Designing an antibody Fv against aminoacrylate peracid reductase

The target is a bacterial aminoacrylate peracid reductase: MERLNKSHRMSQIVMHGDTIYLAGQVCKDDTQDMKGQTQSVLDKIDAHLESVGSNKSKLLMVQIFVSDMSLVGQMNEVWDAWVDQNDPPARACVQAPFARPELLVEMVATAAI

The starting Fv, with VH and VL each numbered sequentially: VH: EVQLVQSGAEVKKPGSSVKVSCKASGGYIRVLVISWVRQAPGQGLEWMGVIHATKGTTNYAQKFQGRVTITADESTSTAYMELSSLRSEDTAVYYCARTFTPFAPLPSWGQGTLVTVSS VL: NFMLTQPHSVSESPGKTVTISCTRSSGSIRGSYVQWYQQRPGSAPTTVIYEDRTRPSGVPDRFSGSIDSSSNSASLTISGLKTEDEADYYCQSYDSSTGNLVFGGGTKLTVL

Modelled complex:
Amino acid sequence: MERLNKSHRMSQIVMHGDTIYLAGQVCKDDTQDMKGQTQSVLDKIDAHLESVGSNKSKLLMVQIFVSDMSLVGQMNEVWDAWVDQNDPPARACVQAPFARPELLVEMVATAAI
Amino acid sequence: EVQLVQSGAEVKKPGSSVKVSCKASGGYIRVLVISWVRQAPGQGLEWMGVIHATKGTTNYAQKFQGRVTITADESTSTAYMELSSLRSEDTAVYYCARTFTPFAPLPSWGQGTLVTVSS
Amino acid sequence: NFMLTQPHSVSESPGKTVTISCTRSSGSIRGSYVQWYQQRPGSAPTTVIYEDRTRPSGVPDRFSGSIDSSSNSASLTISGLKTEDEADYYCQSYDSSTGNLVFGGGTKLTVL
């Protein structure tokens, strides 16, 4: 089992067997609108998967949290342009409040190696 | 956590070249991205370039373009930095450091290799 | 291309709090994560903050990081200063347009 980018509270990446677990990803710039925040989250997922030799075609499950369901269409527009059309992951999208009110979206991803 | 062990100190004459090695071991090393950073005596940290060993791609700081060559040998998990046409101002400690992503820190650093350029 | 500017030196007494700034010259400080490294004399740098405000395991909670959009800067704050905190501190960010890492000039912290 490998744990990467550890802090006292958590790891950014946990690898067990052939499965990669990413910590929940939020945007870098929380002043952006839903499309900007979504793009930032997806770029971070790509970067984390690449860092361990995986990629988005190997995503298994993505749990999406949004702060406002009226913004889901904007999130989906960016997601649909990004996702591997041949090998899309399982997905769920639900509303949830975040610790910082500026955050509009968070994604929790698992992937195969 | 990954360990980075560098080759030993070197004394070089002006006009020559130096090649410093950086061997990675332990931790997760299946994907290896190595940056090289130098520090002249009493000075700050200066990024020289990076190699993504798996992709075989490099990116060099403009200041070193044409003089630096960064390579890797995946079979030994070793990166190399070669600096040519050495001058006295190239006297520095040369560090290798591991990175994971463009957004991530340099969580692991080698111990440093002192390169002294003098007559 | 952008630069990161740090004060050359800062000093403060044991038990007090110090803040080291890191100002980005162009583009938003929020455009890339900021890391902070501690370097004691004769040693390689070690990470004390990554991704703006996150502490690696083993770094004391008296180290904290923050971002100020209005001044376009990042800050490293060290509270409860101890003599072992005396070191050079570097901020670092990533320039996605060039693929380069960018380091600040470094700040010498003296604990008197």

All structures and outcomes here come from computation, and none has been measured in an experiment.

1. Does VH V31G+A53M+T101L weaken binding? VH Val31 rests against target Ser51 and Val52, VH Thr101 meets target Ala47, and VH Ala53 has no steady partner. Yes, predicted binding is far weaker. The Fv finds no reliable placement, so contacts cannot tell us which edit is responsible. The starting design remains the baseline.

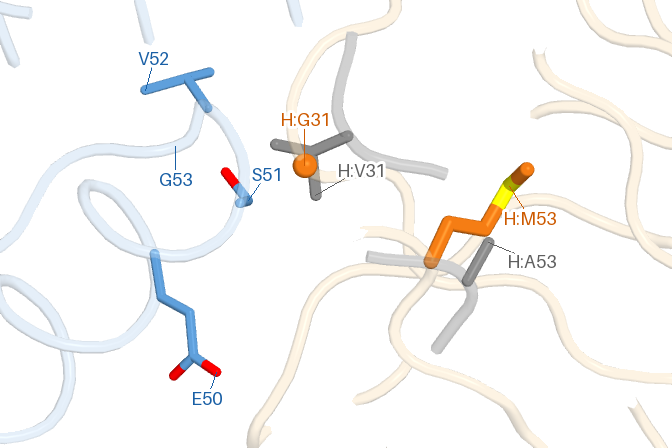
VH V31G+A53M near target Ser51 and Val52, with old side chains gray, new ones orange and target residues blue. Only one of the repeated predictions is pictured each time, with dashes for its possible hydrogen bonds; the text counts only contacts that most of the models share.

2. Does VH Y28T+P105Q improve binding, or is it a liability? VH Tyr28 touches target Glu2, Met15 and Val52, hydrogen bonding to the last one's backbone, while VH Pro105 makes no lasting contact. It improves predicted binding and becomes the baseline. VH Thr28 keeps only Glu2, but VH Gln105 hydrogen bonds to target Asn5 and VH Arg30 gains a salt bridge to target Glu2. These polar links may outweigh the lost packing.

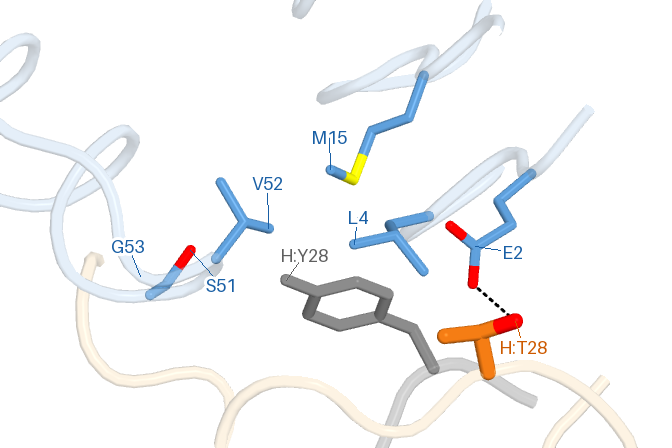
VH Y28T beside target Glu2, Met15 and Val52.

3. Is it true that VH V31G+T101L would impair recognition? VH Val31 still sits on target Ser51 and Val52, and VH Thr101 grazes the same helix. True, predicted recognition is severely impaired, with no dependable pose. Glycine removes valine's packing surface and adds flexibility, which may unsettle CDR-H1.

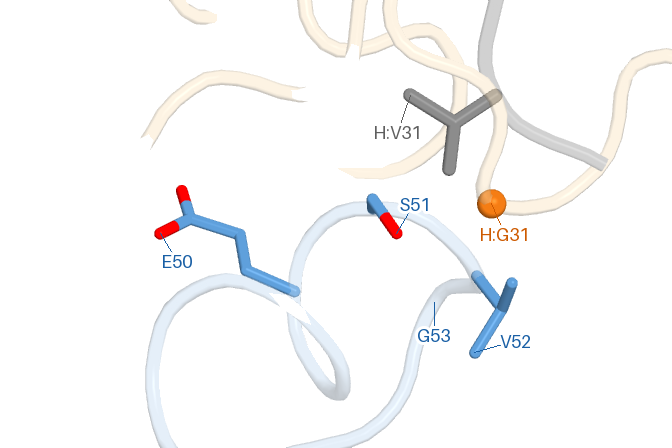
VH V31G beside target Ser51 and Val52.

4. Does VH F100R + VL Y33D weaken binding? VH Phe100 lies against target Asn5 and Ile13; VL Tyr33 contacts target Lys28 and hydrogen bonds to Lys44. Yes, the prediction is weaker. VH Arg100 hydrogen bonds to target His48 and VL Asp33 pairs with target Lys28, but these gains apparently cannot replace two aromatic rings.

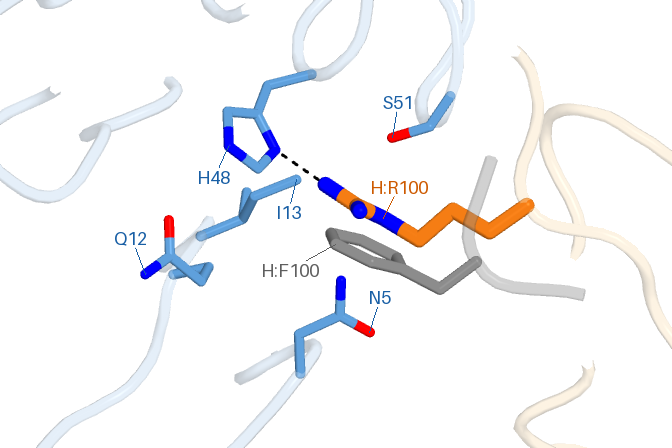
VH F100R among target Asn5, Ile13 and His48.

5. Does VL R55Y+P56E+S57H help binding, or is it a liability? These CDR-L2 residues skim the target's Lys6 to His8 loop, where VL Ser57 hydrogen bonds to the backbone of Lys6 and Ser7. It's a predicted liability. VL Tyr55 gains a hydrogen bond to target His8, but VL His57 loses the one to Ser7, suggesting that small serine fits this loop better.

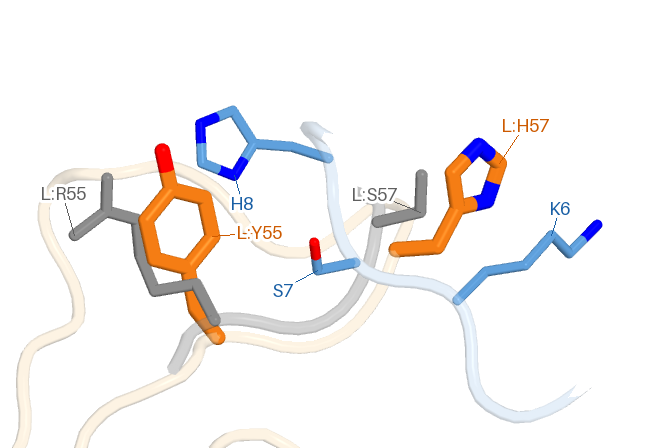
VL R55Y+S57H along target Lys6, Ser7 and His8.

6. Would VH F103W + VL E51F impair recognition? VH Phe103 leans on target Gln12 and His48, and VL Glu51 forms a salt bridge with target Lys44. It would, according to the model. VH Trp103 spreads over target Lys44, Ala47 and His48, and VL Phe51 reaches target Gln12. The likely costs are the lost salt bridge and reduced packing by neighboring VH Pro102.

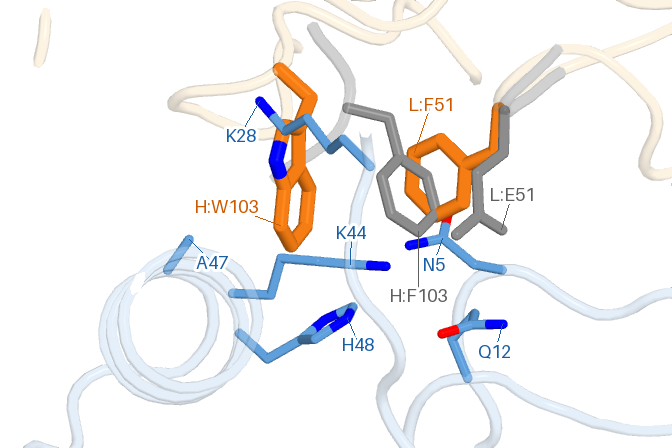
VH F103W + VL E51F near target Gln12, Lys44 and His48.

7. Does VH V31G+F100Y+P102A weaken binding? VH Val31 and Pro102 together cover target Ala47, His48, Ser51 and Val52, while VH Phe100 meets target Asn5 and Ile13. Yes, computed binding falls sharply and no convincing pose emerges. V31G is common to all three collapses so far, making it the main suspect.

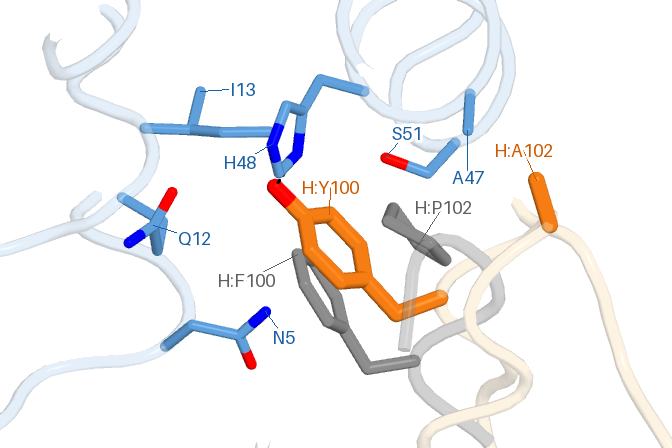
VH F100Y+P102A near target Asn5, Ile13 and His48.

8. Is VH F103L + VL R30L+S32M an improvement or a liability? VH Phe103 contacts target Gln12 and His48, VL Arg30 forms a salt bridge with target Asp30, and VL Ser32 brushes target Lys28. It's a liability in the model. VH Leu103 only grazes target Asn5, VL Leu30 touches target Asp29 without pairing charges, and VL Met32 adds nothing. Both leucines probably give up useful contacts.

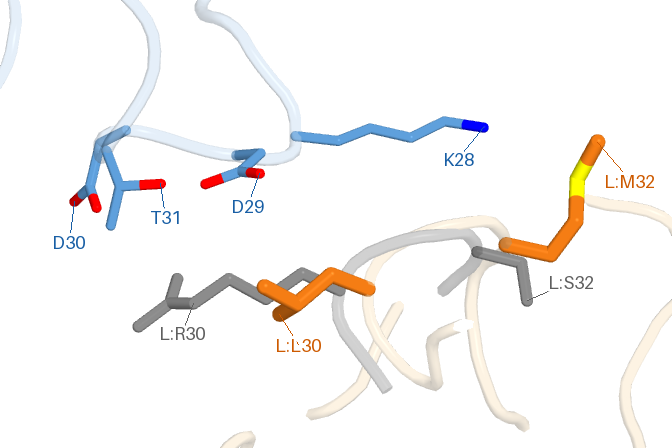
VL R30L+S32M beside target Lys28, Asp29 and Asp30.

9. Is it true that VH R30N+T101S + VL S57L would impair recognition? VH Arg30 engages target Glu2 and Met15, VH Thr101 skims target Ala47 and Ser51, and VL Ser57 holds target Lys6 and Ser7. True, modelled recognition suffers. VH Asn30 loses steady contact, VH Ser101 stays marginal, and VL Leu57 drops the Ser7 hydrogen bond. VH Arg98 takes over the Glu2 salt bridge, seemingly without covering the losses.

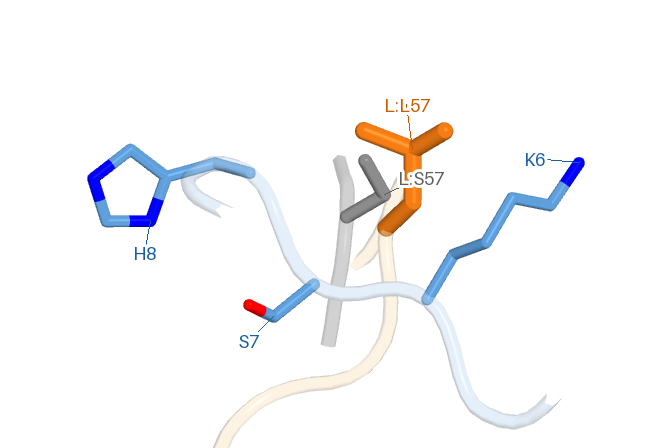
VL S57L against target Lys6 and Ser7.

10. Does VH R30H+P102L + VL Y50L weaken binding? VH Arg30 pairs with target Glu2, VH Pro102 nestles against target Ala47, His48 and Ser51, and framework VL Tyr50 covers target Asn5. Yes, it is predicted to. VH His30 still hydrogen bonds to Glu2, but VH Leu102 keeps only Ala47 and VL Leu50 disengages. VH Phe100 and Phe103 also lose contacts, which points to a looser CDR-H3 fit.

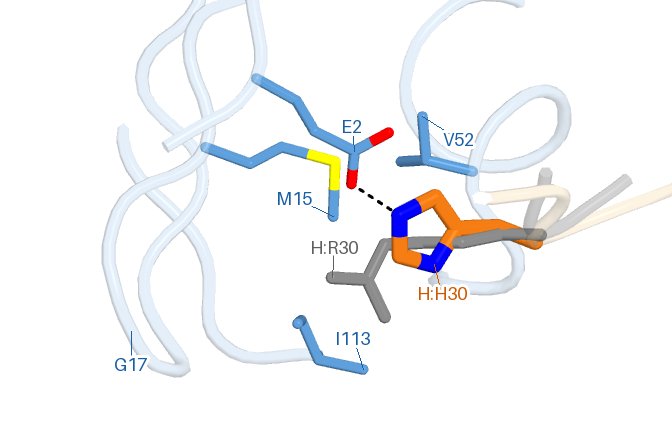
VH R30H near target Glu2, Met15 and Val52.

11. Does VH R30T + VL R30G+R53K improve binding, or is it a liability? VH Arg30 and VL Arg30 pair with target Glu2 and Asp30 respectively, while VL Arg53 sits near the like-charged target Arg100. It's a major predicted liability, leaving no trustworthy pose. Removing two salt bridges is a plausible cause, and lysine retains the potentially repulsive charge.

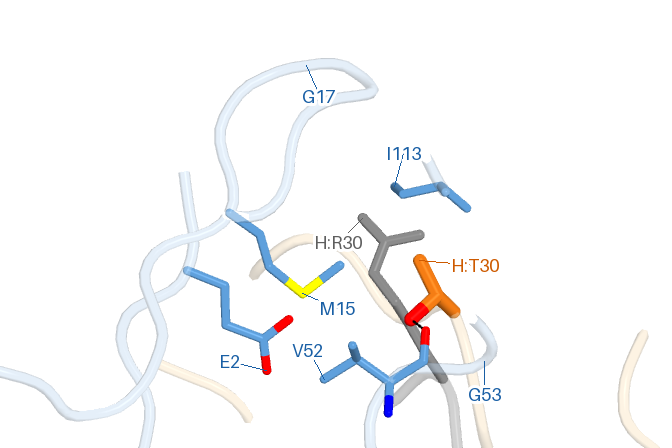
VH R30T near target Glu2 and Met15.

12. Would VH V31L+T99S impair recognition? VH Val31 touches target Ser51 and Val52, whereas VH Thr99 has no regular contact. It would, and badly: the prediction no longer settles on a complex. With both glycine and leucine faring poorly, position 31 may need valine's compact, branched shape, though it is never edited alone.

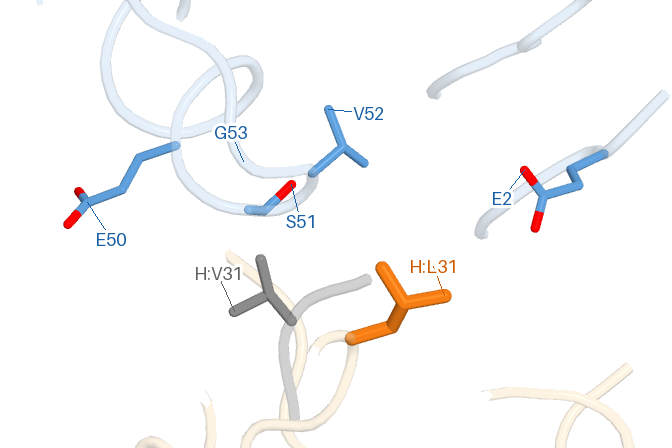
VH V31L laid onto the baseline's pose, near target Ser51 and Val52.

13. Does VH P102R+Q105M + VL E51D weaken binding? VH Pro102 sits on the target helix around His48, VH Gln105 hydrogen bonds to target Asn5, and VL Glu51 pairs with target Lys44. No, predicted binding looks about the same, and the baseline stays. New salt bridges, including VH Arg102 to target Glu50 and VL Asp51 to target Lys28, may offset the lost bonds to Asn5 and Lys44.

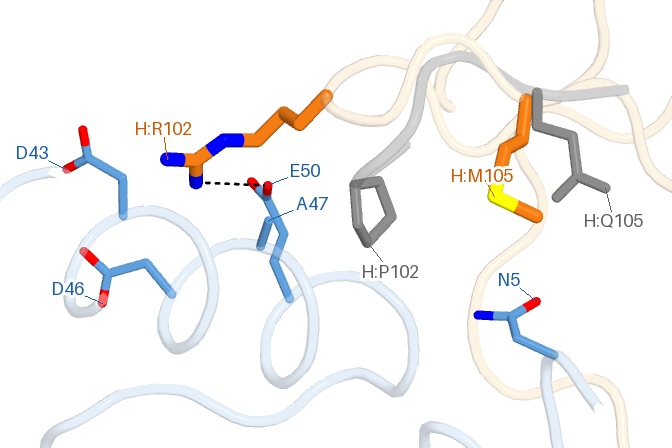
VH P102R+Q105M near target Asn5, Ala47 and Glu50, with the old binder laid onto the new pose.

14. Is VH P102A+P107A + VL S32G an improvement or a liability? VH Pro102 contacts target Ala47, His48 and Ser51, while VH Pro107 and VL Ser32 just reach target Asn5 and Lys28 respectively. Neither; it's neutral in the model and is not kept. VH Ala102 retains His48. VH Arg30 lets go, perhaps balanced by VH Leu32 meeting target Val52 and VH His52 hydrogen bonding to target Glu50.

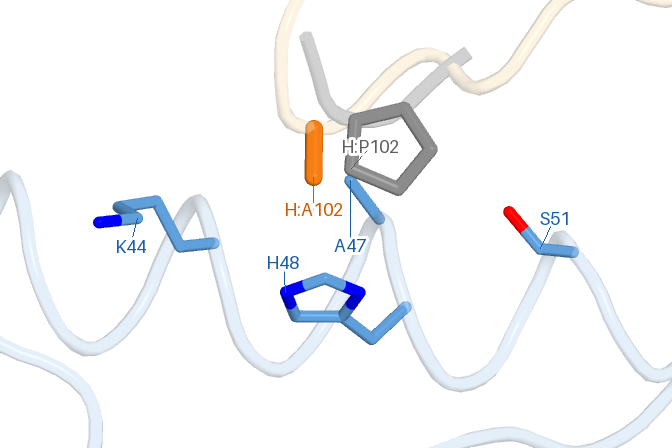
VH P102A against target Ala47, His48 and Ser51.

15. Is it true that VH T101L+P102A+P107D would impair recognition? VH Pro102 rests on the target helix, which VH Thr101 only brushes, and VH Pro107 grazes target Asn5. Not true; predicted recognition improves, and this becomes the baseline. VH Leu101 lies against target Ala47 and Glu50 and makes a backbone hydrogen bond to Ser51. VH Ala102 keeps target His48, VH Asp107 stays peripheral, and VH Ile29 and Phe100 gain target Leu4. Broader nonpolar packing probably helps, although no single edit can take the credit.

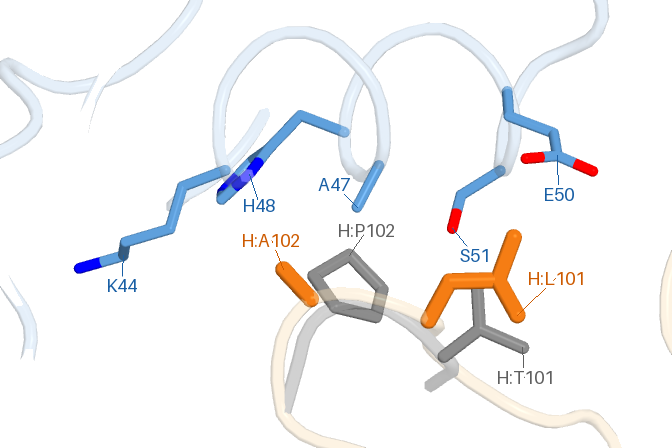
VH T101L+P102A along target Ala47, His48, Glu50 and Ser51.

16. Does VH G27Q + VL R55Y weaken binding? VH Gly27 hardly reaches target Glu2, and VL Arg55 skirts target Lys6 to His8. Yes, predicted binding is much weaker. VH Gln27 makes only glancing contacts and VL Tyr55 rests on target His8, while VH Thr28 loses both its hydrogen bonds to target Glu2. Glycine may permit the loop shape those bonds need.

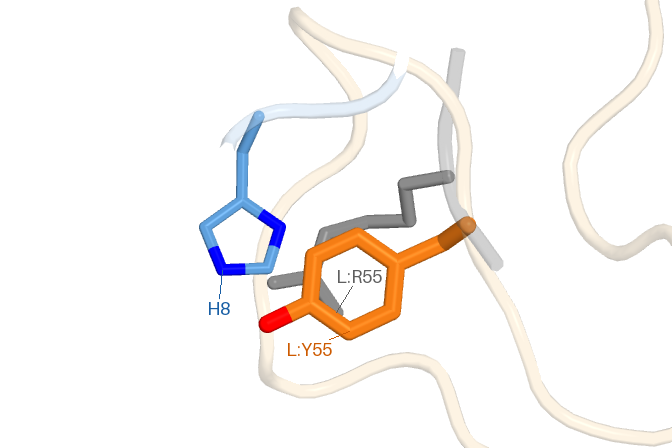
VL R55Y beside target His8.

17. Does VH G27T + VL Y33R+S57V improve binding, or is it a liability? VH Gly27 borders target Glu2, VL Tyr33 engages target Lys28 and Lys44, and VL Ser57 shares a backbone hydrogen bond with target Lys6. It's a large predicted liability. VH Thr27 hydrogen bonds to Glu2, but VL Arg33 puts positive charge beside Lys28 and VL Val57 loses the backbone bond. Repulsion and lost anchoring probably both contribute.

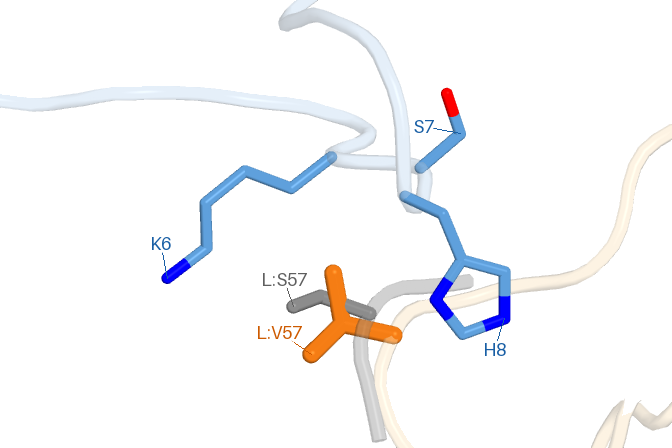
VL S57V against target Lys6 and Ser7.

Design 15 is the best overall, carrying VH Y28T+T101L+P102A+P105Q+P107D. It is predicted to bind far better than the start, with moderate confidence in the modelled interface.

Its sequence: VH: EVQLVQSGAEVKKPGSSVKVSCKASGGTIRVLVISWVRQAPGQGLEWMGVIHATKGTTNYAQKFQGRVTITADESTSTAYMELSSLRSEDTAVYYCARTFLAFAQLDSWGQGTLVTVSS VL: NFMLTQPHSVSESPGKTVTISCTRSSGSIRGSYVQWYQQRPGSAPTTVIYEDRTRPSGVPDRFSGSIDSSSNSASLTISGLKTEDEADYYCQSYDSSTGNLVFGGGTKLTVL

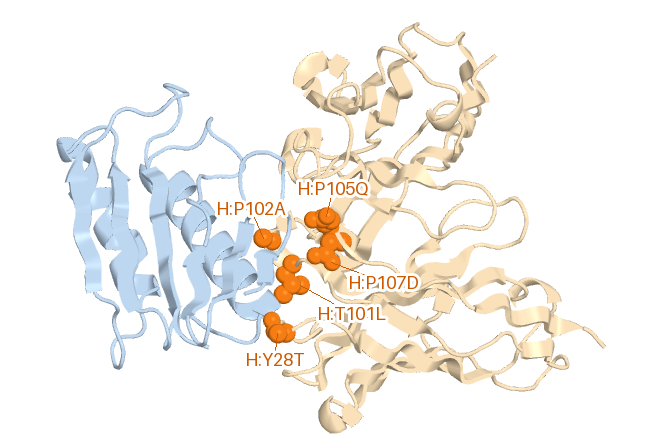
The final complex, with the target pale blue, the binder pale orange and side chains that differ from the start as orange spheres.

So what does this target want? The predictions favor a largely nonpolar CDR-H3: VH Phe100 against target Leu4, Asn5 and Ile13, VH Leu101 on target Ala47 and Glu50, and VH Phe103 on target Gln12 and His48. VH position 102 is more tolerant, with alanine sufficient, and VH Gln105 offers target Asn5 a hydrogen bond. In CDR-H1, VH Thr28 bonds to target Glu2, while VH Ile29 and Leu32 cover the patch around target Val52.

Around that core, the predictions favor matched polar groups: VH Lys55 opposite target Glu50, VL Arg30 by target Asp29 and Asp30, VL Tyr33 across target Lys28 and Lys44, VL Tyr50 on target Asn5, and a small VL Ser57 against the backbone of target Lys6.

They discourage replacing VH Val31 or Gly27, swapping out the contacting aromatics in CDR-H3 and VL, removing salt bridges without compensation, and placing positive charge near target Lys28. Because every design combines edits, these preferences for individual positions remain inferences.